# Changing a minibinder against an HTH gntR-type domain-containing protein

Target sequence: MPIPMGYRRIAEDLRTRIAAGEYQAGTRLPTYRELAEMYSAGVSTIQKAVLLLQAEGVVVGVQGAGLYVAEERPEA

Starting binder: SRFQELLRELRRVVEESGMDPIQLAVLRSLEIVARGGSPRAKREVIEEILRKYLSQLKNREFQKILAQLLEVAEEAEEREERRRAGISPHQ

Co-folded model of the target and the binder:
């Protein structure tokens, strides 16, 4: 049986993909639904992962437009 | 408790950020559940906060503390579930 990814591991994986250039600064990320499908996780799990990434300044949510990779890596 | 310490930090952030109504609503919900809510109730309140407000939370310090509150609630919930199920090392 596969070990399900918790939201911390999802946040780590998405951060790694961003750092590797899979998603460029200032560009749009997949939607919550698409991320949930990609990681085989519930939307609430994706929301927790996004909370971590937003707190670290890696991702920014734009109300009405979706999730974006931050333009720069701000320090907390 | 650690949860209550983090709530005090969260309150300080809300006050320093000009009493933003969304931050204040979040803080009040957490203060209510902290007054006797189980670890599961705390996690569920935080999950509802994320469902309602995540796209509108803009202050990074607020977001960091909220993430820490979630972690504390989840760790406490896991410990409580292990005790209730009687799972312990039988080594």
């Amino acid at each position: 049986m596969p070990i399900p990814m918790g939201y911390r591991r999802i946040a780590e994986d998405l951060r790694t993909r961003i750092a590797a250039g899979e998603y460029q600064a200032g560009t749009r990320l997949p939607t919550y639904r698409e991320l949930a499908e990609m990681y085989s996780a519930g939307v609430s799990t994706i929301q927790k992962a996004v909370l971590l990434l937003q707190a670290e300044g890696v991702v920014v949510g734009v109300q009405g437009a979706g999730l974006y990779v931050a333009e720069e890596r701000p320090e907390a | 408790s650690r949860f209550q310490e983090l709530l005090r930090e969260l309150r300080r952030v809300v006050e320093e950020s000009g009493m933003d109504p969304i931050q204040l609503a979040v803080l009040r919900s957490l203060e209510i559940v902290a007054r006797g809510g189980s670890p599961r109730a705390k996690r569920e309140v935080i999950e509802e906060i994320l469902r309602k407000y995540l796209s509108q939370l803009k202050n990074r310090e607020f977001q960091k503390i909220l993430a820490q509150l979630l972690e504390v609630a989840e760790e406490a919930e896991e410990r409580e579930e292990r005790r209730r199920a009687g799972i312990s090392p039988h080594q």

All structures and binding outcomes here are computed predictions, not laboratory measurements.

## Trial 1: S55Q + A67L

Would the binder changes S55Q + A67L strengthen its grip on the target?

Result: No, the predicted grip weakens. In helix 3, Q55 settles against target G61 and G66. In helix 4, L67 extends alanine's contact with target L51 to Y7 and L52, but binder L70 loses Y7, perhaps through crowding. The starting binder remains the working design.

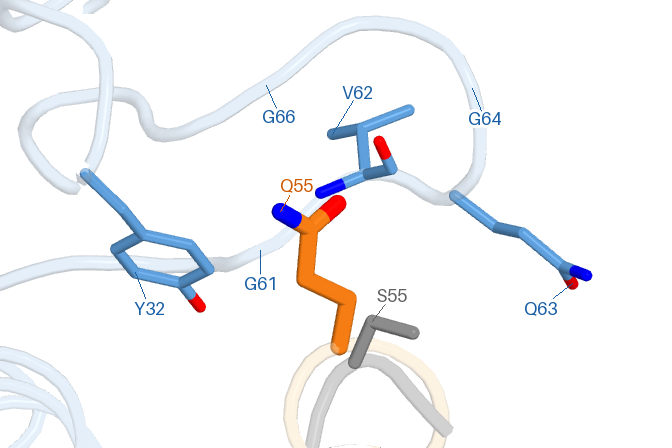
S55Q near target G61 and G66, with the old side chain gray, the new one orange and target residues blue. Each close-up shows one of several predicted models, with close polar atoms joined by dashes; the text follows the consensus of the predictions, so the two can differ.

## Trial 2: R60I + Q63I

Assume R60I + Q63I are introduced. Is binding predicted to drop?

Result: Yes, it is. In helix 4, R60 hydrogen-bonds to the backbone of target A55, E56 and E75. Isoleucine's side chain cannot do this and simply rests on A55. Position 63 also loses target L51, so either change could be responsible.

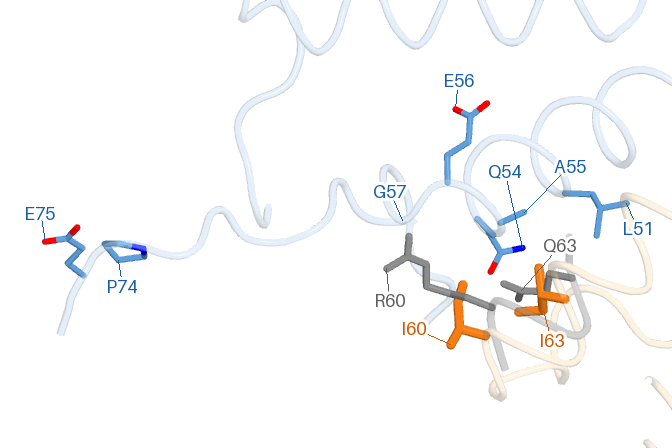
R60I + Q63I beside target L51, Q54, A55 and E56.

## Trial 3: Q56N + E74F

Would the binder bind better or worse after Q56N + E74F?

Result: Far worse, by prediction, with no reliable placement on the target. Q56N shortens a helix 3 side chain touching target Q63. Phenylalanine cannot reproduce E74's hydrogen bond to target Y7 or its salt bridge to K48.

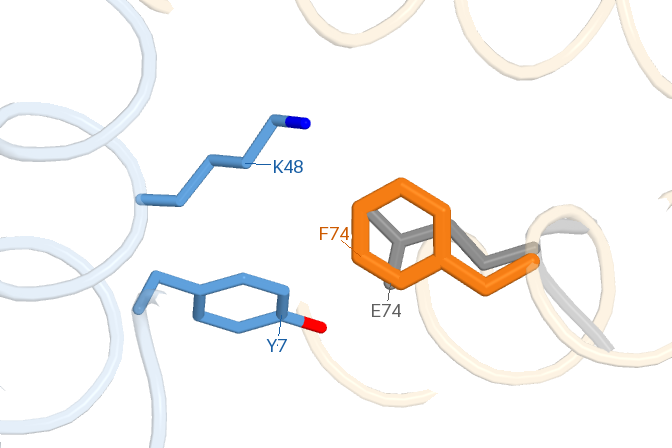
E74F, overlaid on the earlier pose, with target Y7 and K48.

## Trial 4: L66I + L70R

Should L66I + L70R be considered a gain-of-binding variant?

Result: No, predicted binding falls sharply, and the bound arrangement is uncertain. These helix 4 leucines cover target L51 (from L66) and Y7 and K48 (from L70). Arginine would bring positive charge close to K48, a plausible penalty.

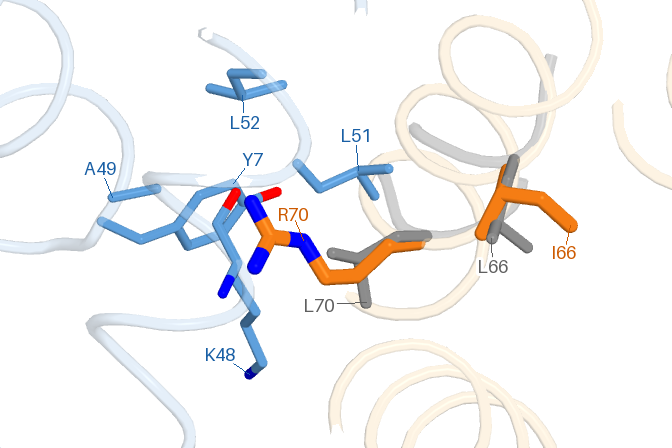
L66I + L70R, overlaid on the earlier pose, with target Y7, K48 and L51.

## Trial 5: L50F + L70Q

What is L50F + L70Q likely to do to binding?

Result: Likely diminish it greatly, with no dependable complex predicted. L50, in helix 3, nestles against target Q47, K48 and L51, where a ring may not fit. Glutamine makes position 70 polar, which may suit target Y7 less well.

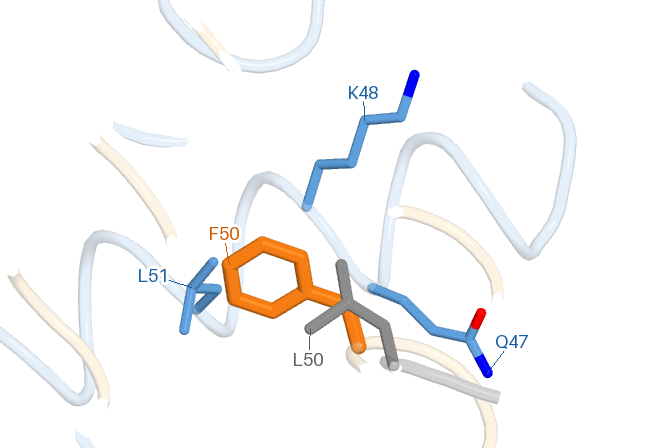
L50F, overlaid on the earlier pose, with target Q47, K48 and L51.

## Trial 6: L50P + K64Y

Would L50P + K64Y strengthen the grip?

Result: No, the modelled grip is far weaker and the docking unclear. Proline removes L50's leucine side chain and tends to disrupt helices. Tyrosine adds bulk in helix 4 where K64 lies against target A55.

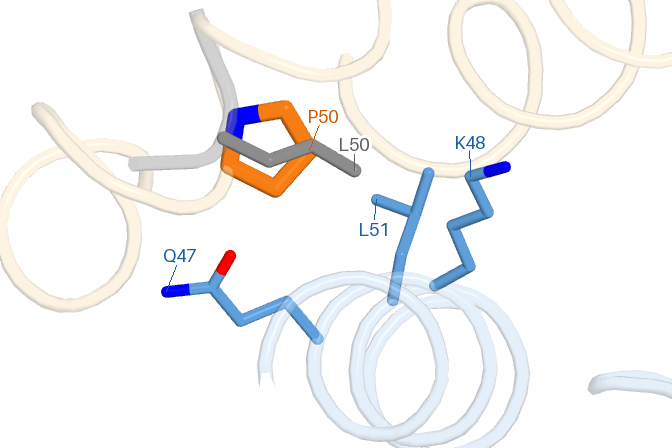
L50P, overlaid on the earlier pose, with target Q47, K48 and L51.

## Trial 7: L54V + E74Y

Assume L54V + E74Y are introduced. Is binding predicted to drop?

Result: Yes, steeply, leaving no trustworthy pose. From helix 3, L54 reaches target Y32, Q47, V50 and L51, and valine may be too short to do so. Tyrosine at 74 can hydrogen-bond but has no negative charge for target K48.

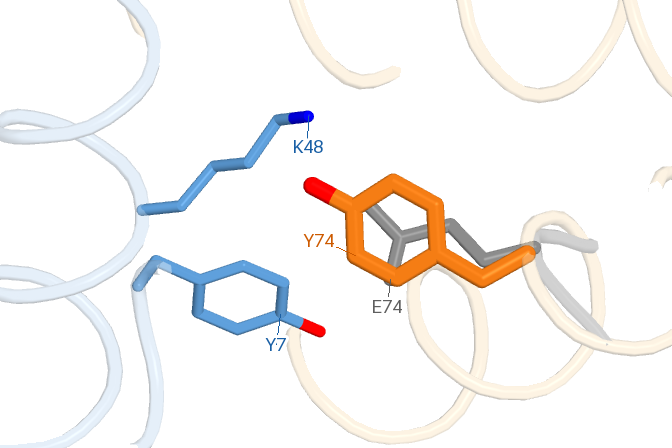
E74Y, overlaid on the earlier pose, with target Y7 and K48.

## Trial 8: E47K + K64N

Would binding be better or worse after E47K + K64N?

Result: Much worse, apparently, as the prediction cannot place the binder with confidence. E47, in helix 3, forms a salt bridge with target K48, so lysine probably turns attraction into repulsion. K64N also shortens the side chain touching target A55.

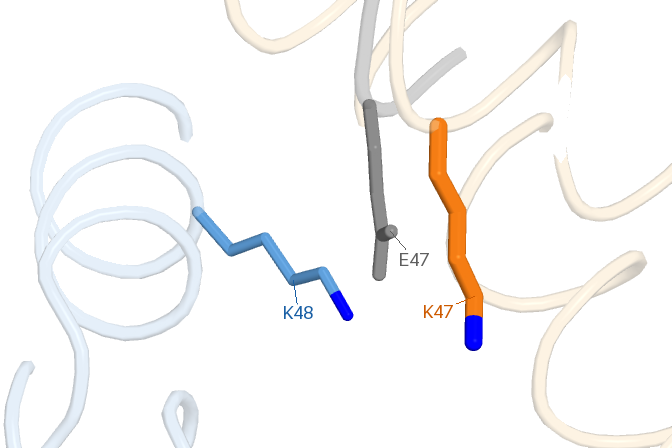
E47K, overlaid on the earlier pose, with target K48.

## Trial 9: L66H + E71I

Should L66H + E71I count as a gain-of-binding variant?

Result: No, it shows a large predicted loss and no settled position. Histidine puts a polar ring against the nonpolar target L51. E71, in helix 4, only grazes target Y7 and R8, though its charge may complement R8.

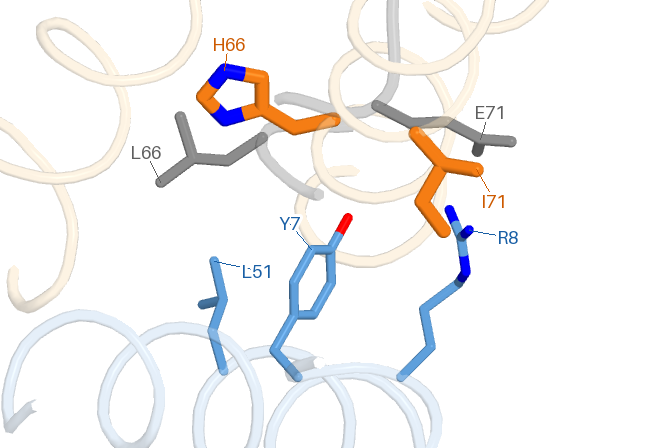
L66H + E71I with target Y7, R8 and L51.

## Trial 10: E71Y + E74I

What is E71Y + E74I likely to do to binding?

Result: Likely reduce it severely, and the modelled placement is unreliable. Both changes strip negative charge from helix 4 near target R8 and K48. Isoleucine also cannot supply E74's hydrogen bond to target Y7.

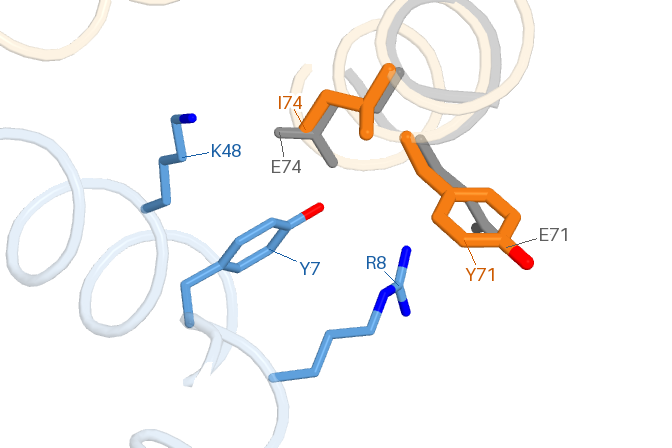
E71Y + E74I, overlaid on the earlier pose, with target Y7, R8 and K48.

## Trial 11: L54F + R60V

Would L54F + R60V tighten the binder's hold?

Result: No, the predicted hold is far weaker, with no convincing complex. Phenylalanine may fit poorly in L54's space between target Y32 and L51. Valine, like isoleucine earlier, cannot make R60's hydrogen bonds to the target backbone.

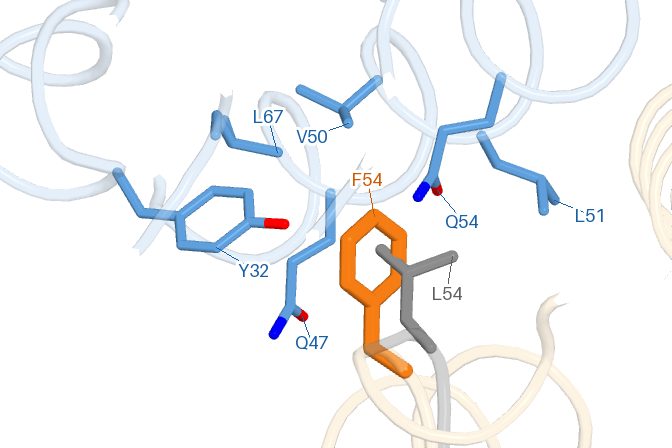
L54F among target Y32, Q47, V50 and L51.

## Trial 12: A67M + L70M

Assume A67M + L70M are introduced. Is binding predicted to drop?

Result: Yes, heavily, and the pose becomes doubtful. Methionine keeps both sites nonpolar, so shape may be the issue. Like leucine earlier, it could crowd A67's place beside target L51, and it may not match L70's fit against target Y7 and K48.

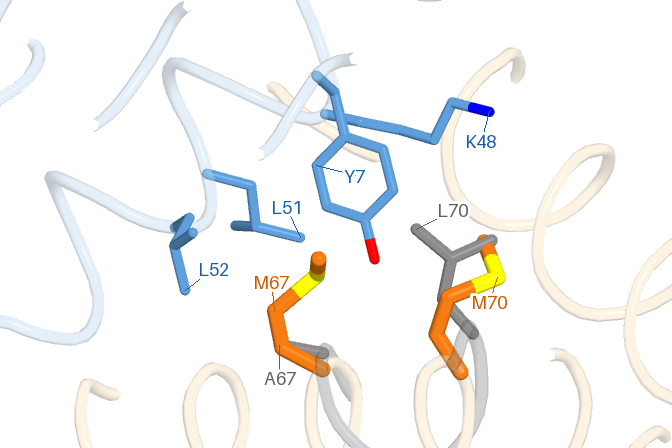
A67M + L70M with target Y7, K48, L51 and L52.

## Trial 13: S55D + K58Q

Would the binder bind better or worse after S55D + K58Q?

Result: Better, by prediction. S55 only brushes target G61 and Q63, whereas D55 hydrogen-bonds to target Y32, whose hydroxyl is a natural partner for a carboxylate. Loop position 58 gives up a faint contact with target G61, and binder Q63 gains a hydrogen bond to target Q54. The new bonds plausibly explain the gain, and both changes enter the working design.

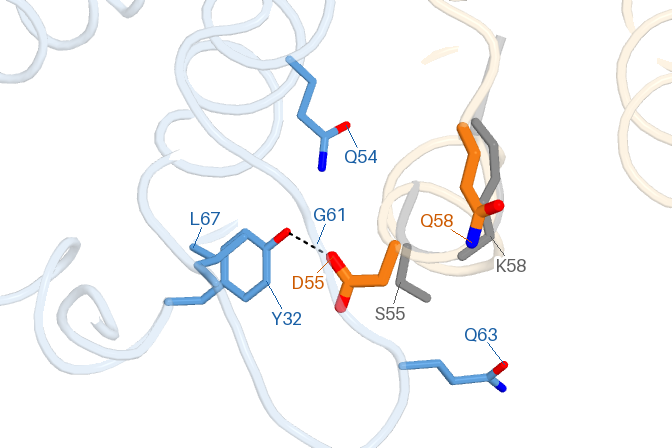
S55D + K58Q near target Y32, Q54, G61 and Q63.

## Trial 14: R43Q + Q56E

Should R43Q + Q56E be considered a gain-of-binding variant?

Result: No, predicted binding is about level. In helix 3, position 43 loses its marginal contact with target K48, while E56 sits more firmly on target Q63. Binder E74 loses its salt bridge to K48. These shifts may cancel or matter little, and neither change is kept.

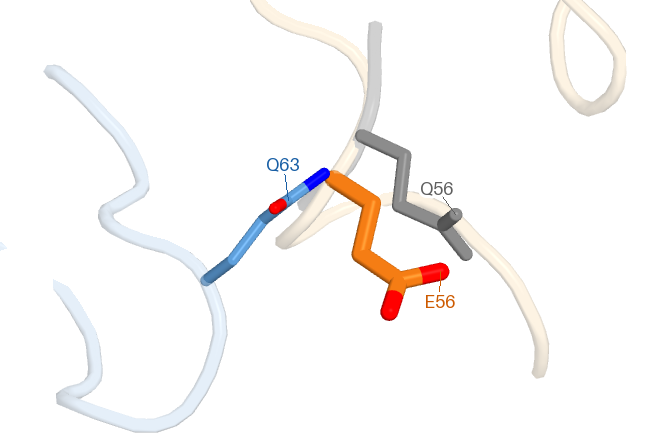
Q56E beside target Q63.

## Trial 15: E47Y + Q63R

What is E47Y + Q63R likely to do to binding?

Result: Likely weaken it greatly, with no secure docking predicted. Tyrosine cannot keep E47's salt bridge to target K48. Arginine puts a charge where binder Q63 lies across target L51, Q54 and A55, a largely nonpolar patch.

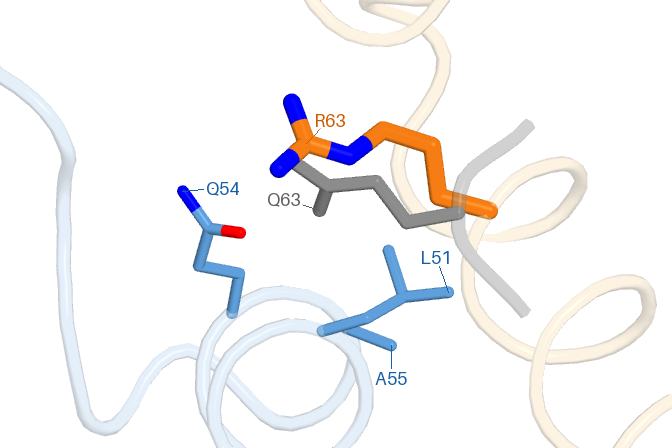
Q63R with target L51, Q54 and A55.

## Trial 16: A34G + Q63F

Would A34G + Q63F strengthen the grip?

Result: Yes, the predicted grip strengthens. F63 gives up the hydrogen bond to target Q54 but covers L51, Q54 and A55 with a ring that probably suits this patch. The gain comes although binder L54 loses target L51 and E74 loses its salt bridge to K48. Position 34, in helix 2, has no lasting target contact before or after, though an indirect effect is possible. Both changes join the working design.

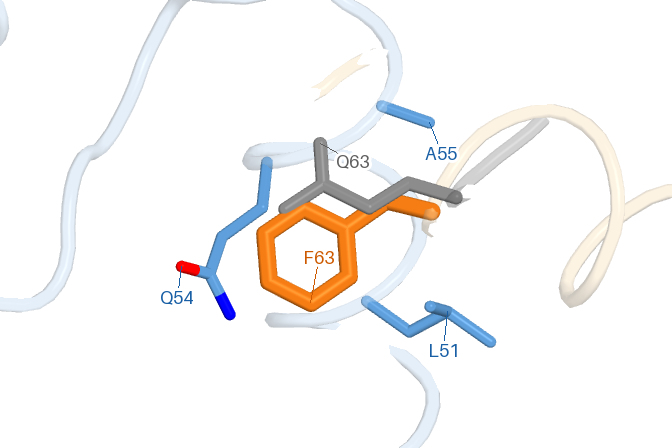
Q63F against target L51, Q54 and A55.

## Trial 17: L57F + F63Y

Assume L57F + F63Y are introduced. Is binding predicted to drop?

Result: Yes, it is. Loop position 57 loses its light touch on target Q54. Y63 keeps the ring's contacts and hydrogen-bonds to Q54. Binder L54 regains target L51, D55 meets G61, and E74 again pairs with K48. These mostly added contacts do not explain the decline, and neither change is kept.

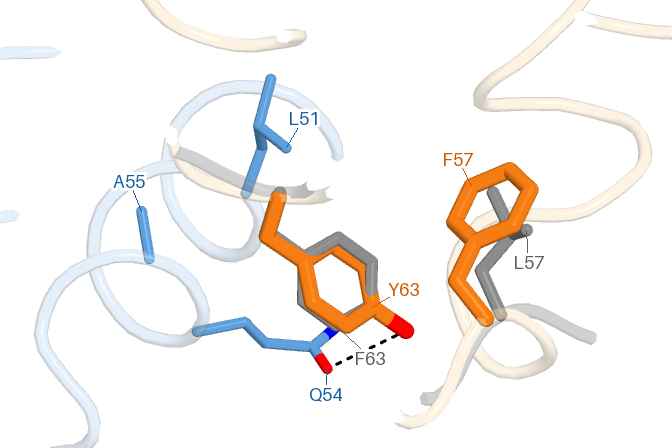
L57F + F63Y with target L51, Q54 and A55.

## The final design

The best design carries A34G + S55D + K58Q + Q63F. It is predicted to bind far better than the starting binder, with a confidently modelled interface.

Final binder: SRFQELLRELRRVVEESGMDPIQLAVLRSLEIVGRGGSPRAKREVIEEILRKYLDQLQNREFFKILAQLLEVAEEAEEREERRRAGISPHQ

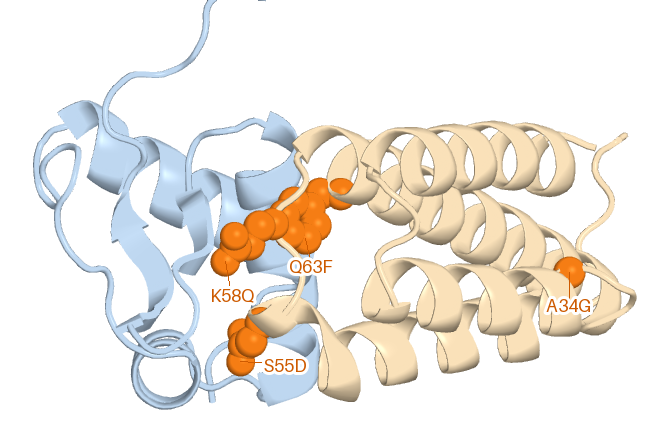
The final complex, with the target pale blue, the binder pale orange and the changed side chains as orange spheres.

## What this target wants

The predictions favor a nonpolar core on binder helices 3 and 4. L50, F63, L66 and a small A67 surround target L51. L54 lies against target Y32, Q47 and V50, L70 against Y7 and K48, and K64 against A55.

Around that core, they favor charged partners. Binder E47 pairs with target K48, D55 hydrogen-bonds to Y32, and R60 to the backbone of A55 and E56. Binder E74 hydrogen-bonds to target Y7 and, in the final model, forms its salt bridge with R8.

They argue against reshaping the core leucines, enlarging A67, removing the charges at 47, 60 or 74, and adding positive charge near target K48. Extra contacts alone do not guarantee better predicted binding. Because every trial pairs two changes, these preferences at single positions remain inferences.